Biochemist: The target is an MmcQ/YjbR family DNA-binding protein from Alphaproteobacteria, with this sequence: MTRDEFRTLALSFAGTTQAPHFDRTAFKAKRIFATLAADGRSANLLLTPEEQEFFSAVNPAGFRRLANKWGDQGWTCATLADVDAGLMRDVLAKAWHLASPSKPVRPRRK

The starting minibinder is: SKEENEEIFEEIKEKLIEIAKTKDSKYIRIVIRLYLFSSAVLEENDDPTLVKTILSIVAKRAEKILAQ

Co-folded model of the target and the binder:
Amino acid sequence: MTRDEFRTLALSFAGTTQAPHFDRTAFKAKRIFATLAADGRSANLLLTPEEQEFFSAVNPAGFRRLANKWGDQGWTCATLADVDAGLMRDVLAKAWHLASPSKPVRPRRK
Amino acid sequence: SKEENEEIFEEIKEKLIEIAKTKDSKYIRIVIRLYLFSSAVLEENDDPTLVKTILSIVAKRAEKILAQ
Repeated sequence: MTRDEFRTLALSFAGTTQAPHFDRTAFKAKRIFATLAADGRSANLLLTPEEQEFFSAVNPAGFRRLANKWGDQGWTCATLADVDAGLMRDVLAKAWHLASPSKPVRPRRK
Repeated sequence: SKEENEEIFEEIKEKLIEIAKTKDSKYIRIVIRLYLFSSAVLEENDDPTLVKTILSIVAKRAEKILAQ
């Protein structure tokens, strides 16, 4: 998918805004869930370590862990040319969900 | 049981990885979708009987793809 398609898709999730983030564009709900590289060829996605491992195993051309402490926590580089738009929509929805306010789970007050 | 459901999820992951290794790359999207669905079912539901039923359906679907 193209950088413009990726930007449009990321902004389609409720409450998402974009802002500069160093040399990248960040997409933020409650927290940042994706960043787009300046050259528009890759994006970093907030995934769990378990999702990162699985996605990298099944689509190694499309997904690889970051080789740093962020990668140790699940941040994963997606190569936009190697991930189709439908798949990216599903993955971005998951990243957005991780970065969104959770429903409160409250103990009973009485 | 919860342990039983964890085992079923591990079996699903193994089948999905096998699909990704052995089948046409057009299956990668459904592989990831089934993984995400199964993971959400396991994480978000407290009824182990319901979880087992749903995960068993996913496992059968993955096995059907492998048999093609």

Structural biologist: Every structure and binding effect we discuss is computed rather than measured.

Biochemist: What do the binder mutations K60N and R61K do?

Structural biologist: They are predicted to be neutral. Both positions lie on the binder's third helix and make no lasting contact with the target before or after. The starting design remains our baseline.

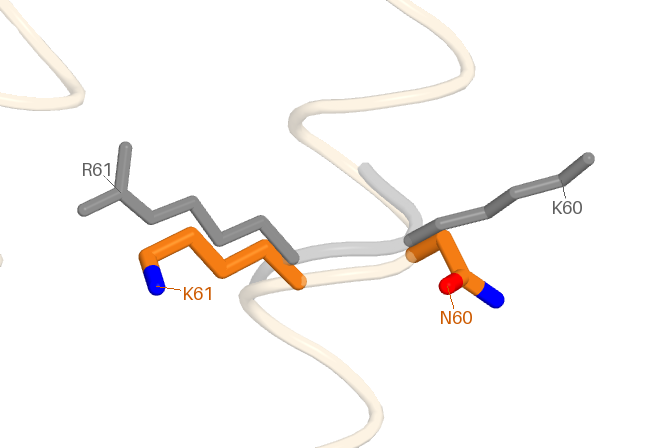
K60N and R61K, with old side chains in gray and new ones in orange; target residues, otherwise blue, are too distant to appear. Each close-up shows one of several predicted models, with close polar atoms joined by dashes; the description keeps to bonds found in a majority of the models.

Biochemist: What about L16A with I32V?

Structural biologist: Predicted binding is stronger, and this variant becomes the baseline. On helix 1, the binder's Ala16 rests against target Phe54, as leucine does. On helix 2, Val32 keeps the isoleucine's contacts with target Phe55 and Leu87 but gives up Val58.

Elsewhere, binder Ile17 reaches target Ala57 and binder Tyr35 hydrogen-bonds to target Glu50, while target Phe54 and Asn59 lose some contacts. Smaller side chains may let the helices settle differently, though neither mutation can be credited alone.

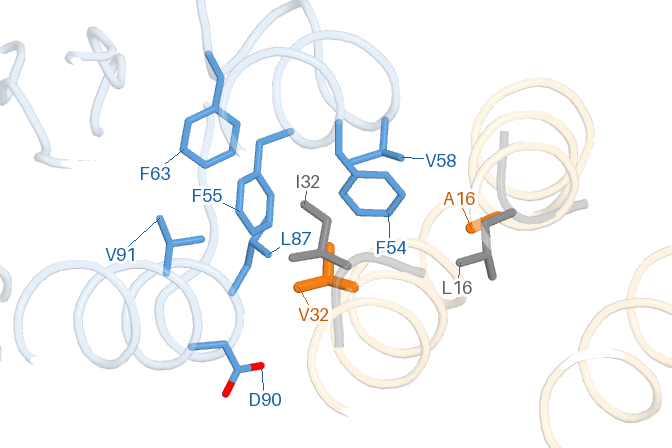
I32V and L16A, with target residues including Phe54, Phe55, Val58 and Leu87.

Biochemist: How do F9L, K13Y and L36V fare together?

Structural biologist: They are computed to be strongly unfavorable, so the baseline stands. Binder Tyr13 meets target Phe54 and hydrogen-bonds to Glu53, but the lysine's salt bridge to target Glu50 is gone. Binder Leu9 and Tyr35 also have less contact with that glutamate, and position 36 trades target Phe55 and Asp90 for Lys94. Poorer pairing with acidic Glu50 is a plausible cause.

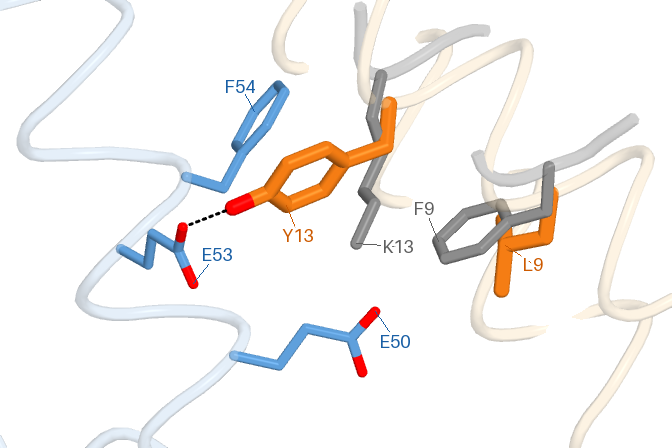
K13Y and F9L beside target Glu50, Glu53 and Phe54.

Biochemist: And I17L, A20T and I28V?

Structural biologist: Predicted affinity decreases, and they are not kept. Binder Leu17 still meets target Ala57 but exchanges Phe54 for Val58. Binder Thr20 stays against target Val58, and position 28 remains at the margin. Leaving the aromatic ring, or setting a polar hydroxyl beside a valine, could explain the cost.

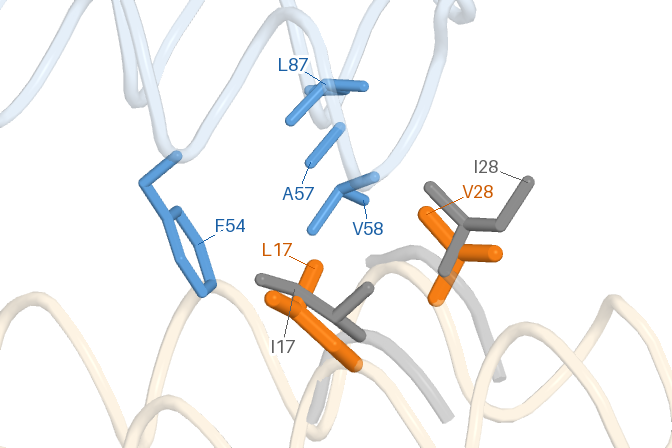
I17L and I28V with target Phe54, Ala57, Val58 and Leu87.

Biochemist: What happens with K13M and V32I?

Structural biologist: This variant is predicted to bind much more weakly than the baseline. Binder Met13 lies against target Phe54 and cannot form the salt bridge to Glu50. Binder Ile32 regains target Val58, while Ala16, Ile17 and Ala20 on helix 1 each lose a hydrophobic contact. Both the missing charge and the looser helix may contribute.

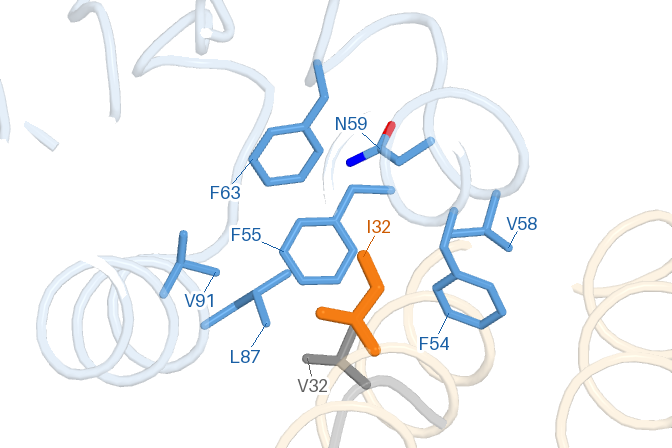
V32I among target residues including Phe55, Val58, Asn59 and Leu87.

Biochemist: Suppose K13M comes with R33H instead?

Structural biologist: That pair is predicted to be highly deleterious. No reliable bound arrangement emerges, so I can't describe new contacts. In the baseline, binder Lys13 pairs with target Glu50 and binder Arg33 grazes target Asp90, so removing positive charges that face acids may be the problem.

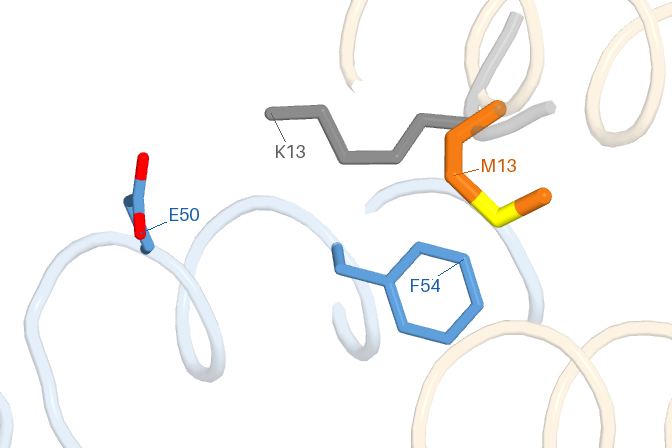
K13M with target Glu50 and Phe54.

Biochemist: How about R29T with V32I?

Structural biologist: Predicted binding is about the same, and the baseline stays. Binder Arg29 forms a salt bridge with target Asp90 but also sits near the target's positive Arg89. Threonine gives up both the attraction and the repulsion, touching target Asp84 and Leu87 instead.

The binder shifts: its Ile32 reaches target Val58, its Arg33 hydrogen-bonds to the backbone of target Gly86, and its Tyr35 leaves target Glu50. The gains and losses seem to cancel.

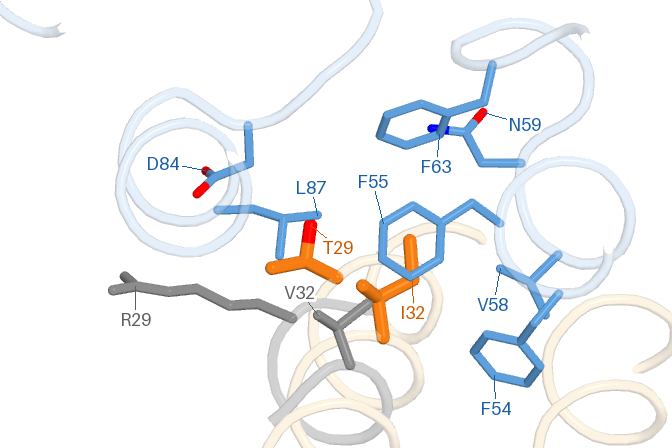
V32I and R29T, with target residues including Phe55, Val58, Asp84 and Leu87.

Biochemist: What do I17N and R33L give?

Structural biologist: Predicted affinity decreases sharply, with no dependable model of the complex. Asparagine puts a polar amide where binder Ile17 covers target Phe54 and Ala57, and leucine removes the binder's charge near target Asp90. Either could matter, and neither is kept.

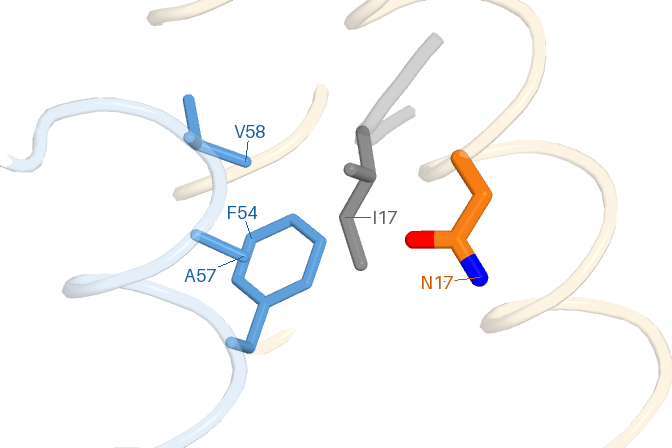
I17N with target Phe54, Ala57 and Val58.

Biochemist: And K13R with L36V?

Structural biologist: This variant is predicted to bind more tightly and becomes the baseline. Binder Arg13 keeps the salt bridge to target Glu50, adds another to Glu53, hydrogen-bonds to the Glu50 backbone and leans on Phe54. Its broad guanidinium group seems suited to spanning neighboring acids.

Binder position 36 moves from target Phe55 and Asp90 to Lys94, which also gains a hydrogen bond with binder Ser39. L36V also appears in the unfavorable Tyr13 variant, so its own contribution is unclear.

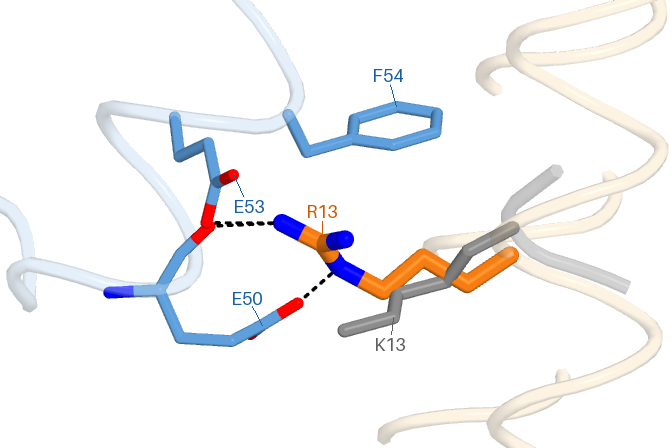
K13R beside target Glu50, Glu53 and Phe54.

Biochemist: What is the effect of R13K, A16L and N45I?

Structural biologist: Together they are predicted to be neutral, leaving the baseline in place. Binder Lys13 loses target Glu53 but holds the salt bridge to Glu50, which may be the more important one. Binder Leu16 touches target Phe54 just as alanine does, and loop position 45 has no persistent partner. Binder Arg33 also loses a salt bridge to target Asp90, without evident net cost.

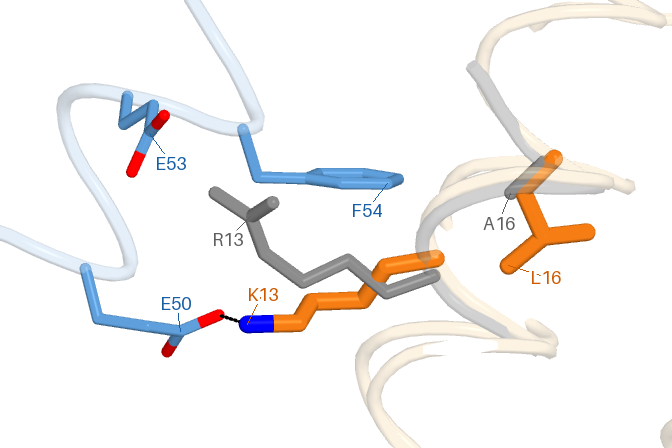
R13K and A16L with target Glu50, Glu53 and Phe54.

Biochemist: How does R13Q with V32T compare?

Structural biologist: Predicted binding is far weaker. Binder Gln13 hydrogen-bonds to target Glu50, but a neutral amide cannot replace the salt bridges. Binder Thr32 keeps the valine's neighbors, yet brings a hydroxyl against the target's nonpolar Phe55 and Leu87. Lost charge pairing and a partly buried polar group are both reasonable suspects.

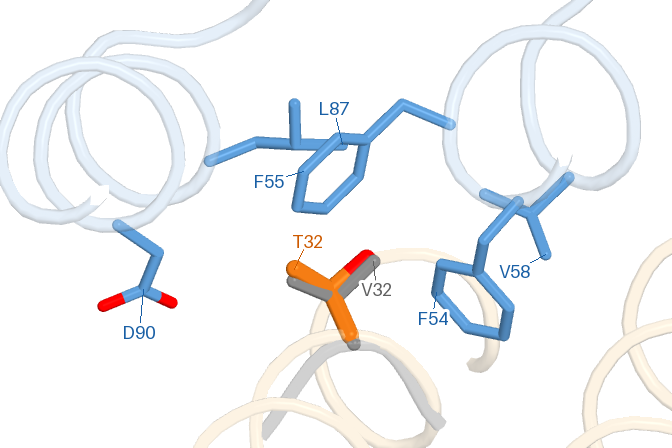
V32T with target Phe54, Phe55, Val58, Leu87 and Asp90.

Biochemist: What about V31E and V36F?

Structural biologist: They are computed to be very unfavorable. Binder Phe36 reaches target Phe55 as well as Lys94, but binder Arg13, Arg29 and Val32 each lose some packing, which suggests that the bulky ring disturbs the fit. Binder Glu31 only brushes target Phe54, placing an unpaired charge at the edge of a hydrophobic patch.

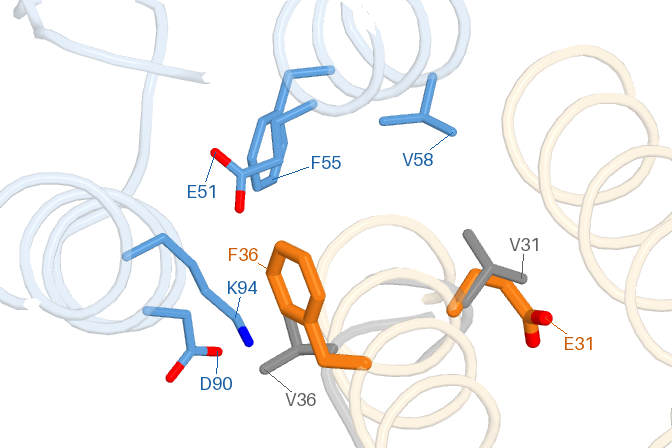
V36F and V31E with target Glu51, Phe55, Val58, Asp90 and Lys94.

Biochemist: And R13A combined with R29L?

Structural biologist: Predicted affinity decreases greatly. Binder Ala13 is too short for more than slight contact with target Phe54, and the salt bridges to Glu50 and Glu53 disappear. Binder Leu29 keeps target Leu87 but cannot pair with Asp90. Binder Tyr35 also loses its hydrogen bond to target Glu50, so the damage may spread beyond the mutated sites.

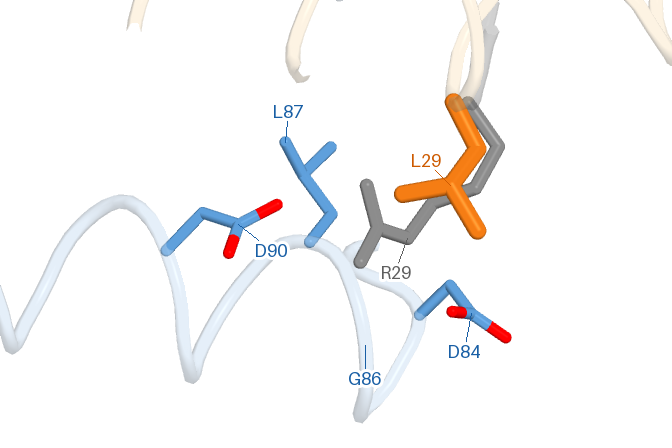
R29L with target Asp84, Gly86, Leu87 and Asp90.

Biochemist: What if R29L is paired with D46G?

Structural biologist: That variant is predicted to bind more weakly, so the baseline holds. Binder Leu29 retains contact with target Gly86 and Leu87 but loses the Asp90 salt bridge. Loop position 46 has no stable target contact either way, though glycine could loosen the binder. The lost bridge may matter in this pose, but the earlier Thr29 variant does without it in a shifted one.

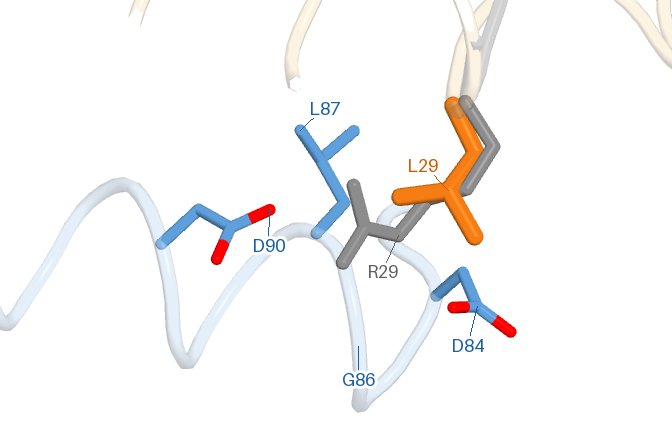
R29L near target Asp84, Gly86, Leu87 and Asp90.

Biochemist: How do I17M, A20W and Y35F turn out?

Structural biologist: They are predicted to be severely deleterious, and the binder cannot be placed with confidence. Phenylalanine lacks the hydroxyl that binder Tyr35 offers target Glu50. Tryptophan may crowd target Val58 where binder Ala20 fits, and methionine alters the side chain facing target Phe54 and Ala57. I can't separate these effects.

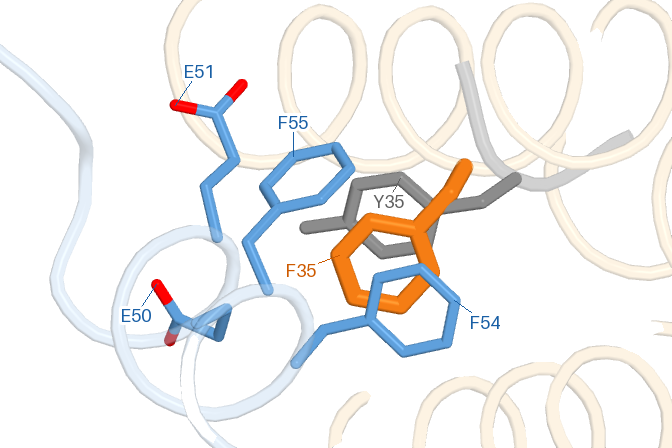
Y35F with target Glu50, Glu51, Phe54 and Phe55.

Biochemist: What comes of F9W, I17K and V36N?

Structural biologist: The combination is predicted to be beneficial and becomes the baseline. Binder Lys17 preserves the isoleucine's contacts with target Phe54 and Ala57 and forms a salt bridge to Glu53. Lysine probably suits this boundary because it has a nonpolar stem and a charged tip. Binder Arg13 gives up target Glu53 and Phe54 but stays paired with Glu50.

Binder Asn36 keeps target Lys94 and adds a hydrogen bond to the Asp90 backbone, while binder Trp9, like phenylalanine, only skims target Glu50. The backbone of binder Glu43 also gains a hydrogen bond to target Arg106. The credit belongs to the mutations as a set.

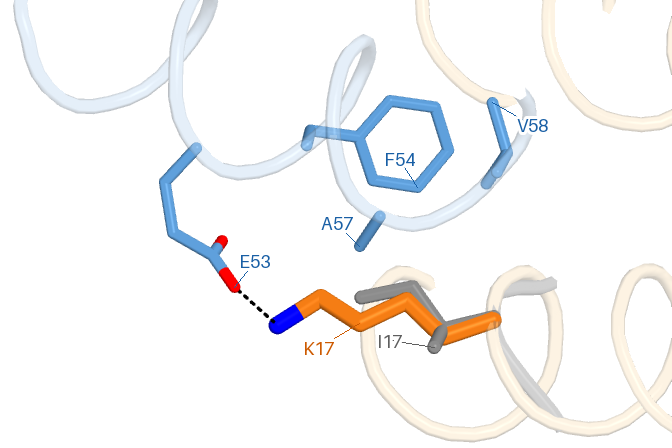
I17K with target Glu53, Phe54, Ala57 and Val58.

Biochemist: What do E44K and D46H do?

Structural biologist: Predicted binding is much weaker, with no trustworthy pose. In the baseline, binder Asp46 forms a salt bridge with target Arg106, and binder Glu44 lies just within reach of it. The mutations remove both acids and add a positive charge, plausibly turning attraction into repulsion.

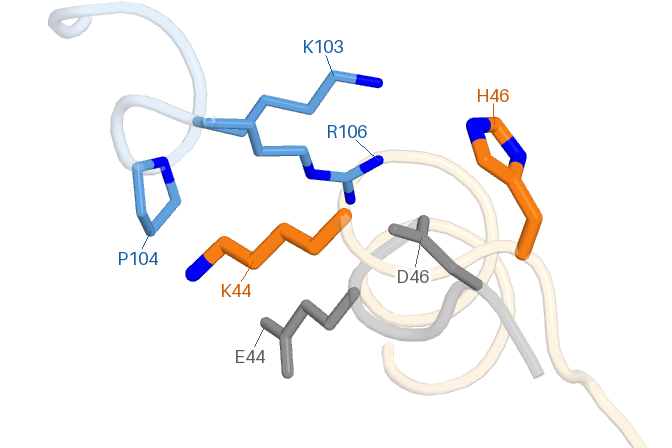
D46H and E44K laid onto the baseline's pose, with target Lys103, Pro104 and Arg106.

Biochemist: And V31R with Y35W?

Structural biologist: The pair is computed to be strongly unfavorable, and its placement on the target is uncertain. In the baseline, binder Val31 touches target Val58, while binder Tyr35 nestles among target Glu50, Glu51, Phe54 and Phe55. Arginine brings a long, charged side chain to a nonpolar contact, and tryptophan may neither fit the tyrosine's space nor reproduce its hydrogen bond.

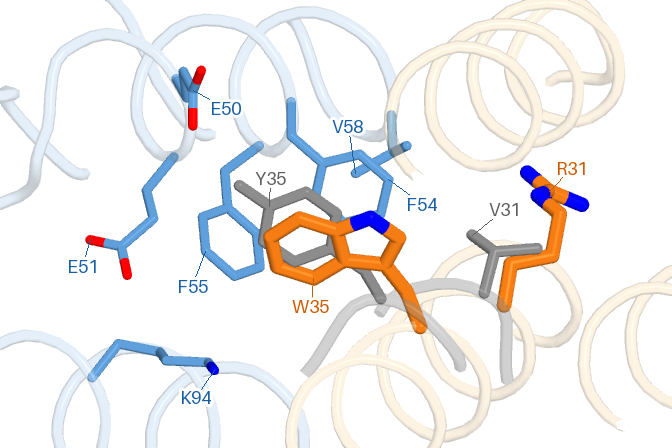
Y35W and V31R, with target residues including Glu50, Phe54, Phe55 and Val58.

Biochemist: Which design is best overall?

Structural biologist: The one carrying F9W, K13R, L16A, I17K, I32V and L36N relative to the start. Its predicted binding is far stronger than the starting design's, and its interface is modelled with confidence. Its sequence is: SKEENEEIWEEIREKAKEIAKTKDSKYIRIVVRLYNFSSAVLEENDDPTLVKTILSIVAKRAEKILAQ

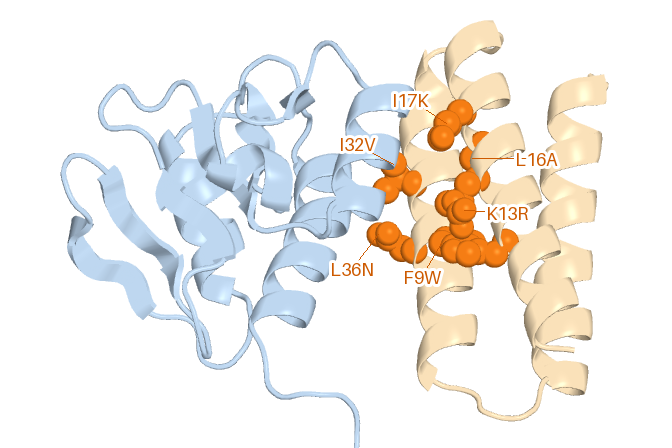
The final complex, with the target in pale blue, the binder in pale orange and side chains that differ from the start as orange spheres.

Biochemist: So what does this target want from a binder?

Structural biologist: The predictions favor a compact hydrophobic center ringed by complementary charges, although each preference is inferred from mutations made in combination. At the center, binder Ala16, Ala20, Val31 and Val32 cover target Phe54, Phe55, Val58 and Leu87, with leucine tolerated at 16 and isoleucine sometimes at 32. Tyrosine is favored at binder position 35, where it meets both target rings and hydrogen-bonds to Glu50.

Around the rim, the most consistent preference is arginine or lysine at binder position 13, facing target Glu50. The best model also pairs binder Lys17 with target Glu53, binder Arg29 and Arg33 with target Asp90, and binder Asp46 with target Arg106. The binder's polar Asn36, Ser39 and Glu43 hydrogen-bond to the target's Asp90 backbone, Lys94 and His97, respectively.

On the binder, the predictions argue against an uncharged residue at 13, replacing Tyr35, polar or charged side chains at 31 and 32, large aromatics at 20 and 36, and swapping the acids at 44 and 46 for basic residues.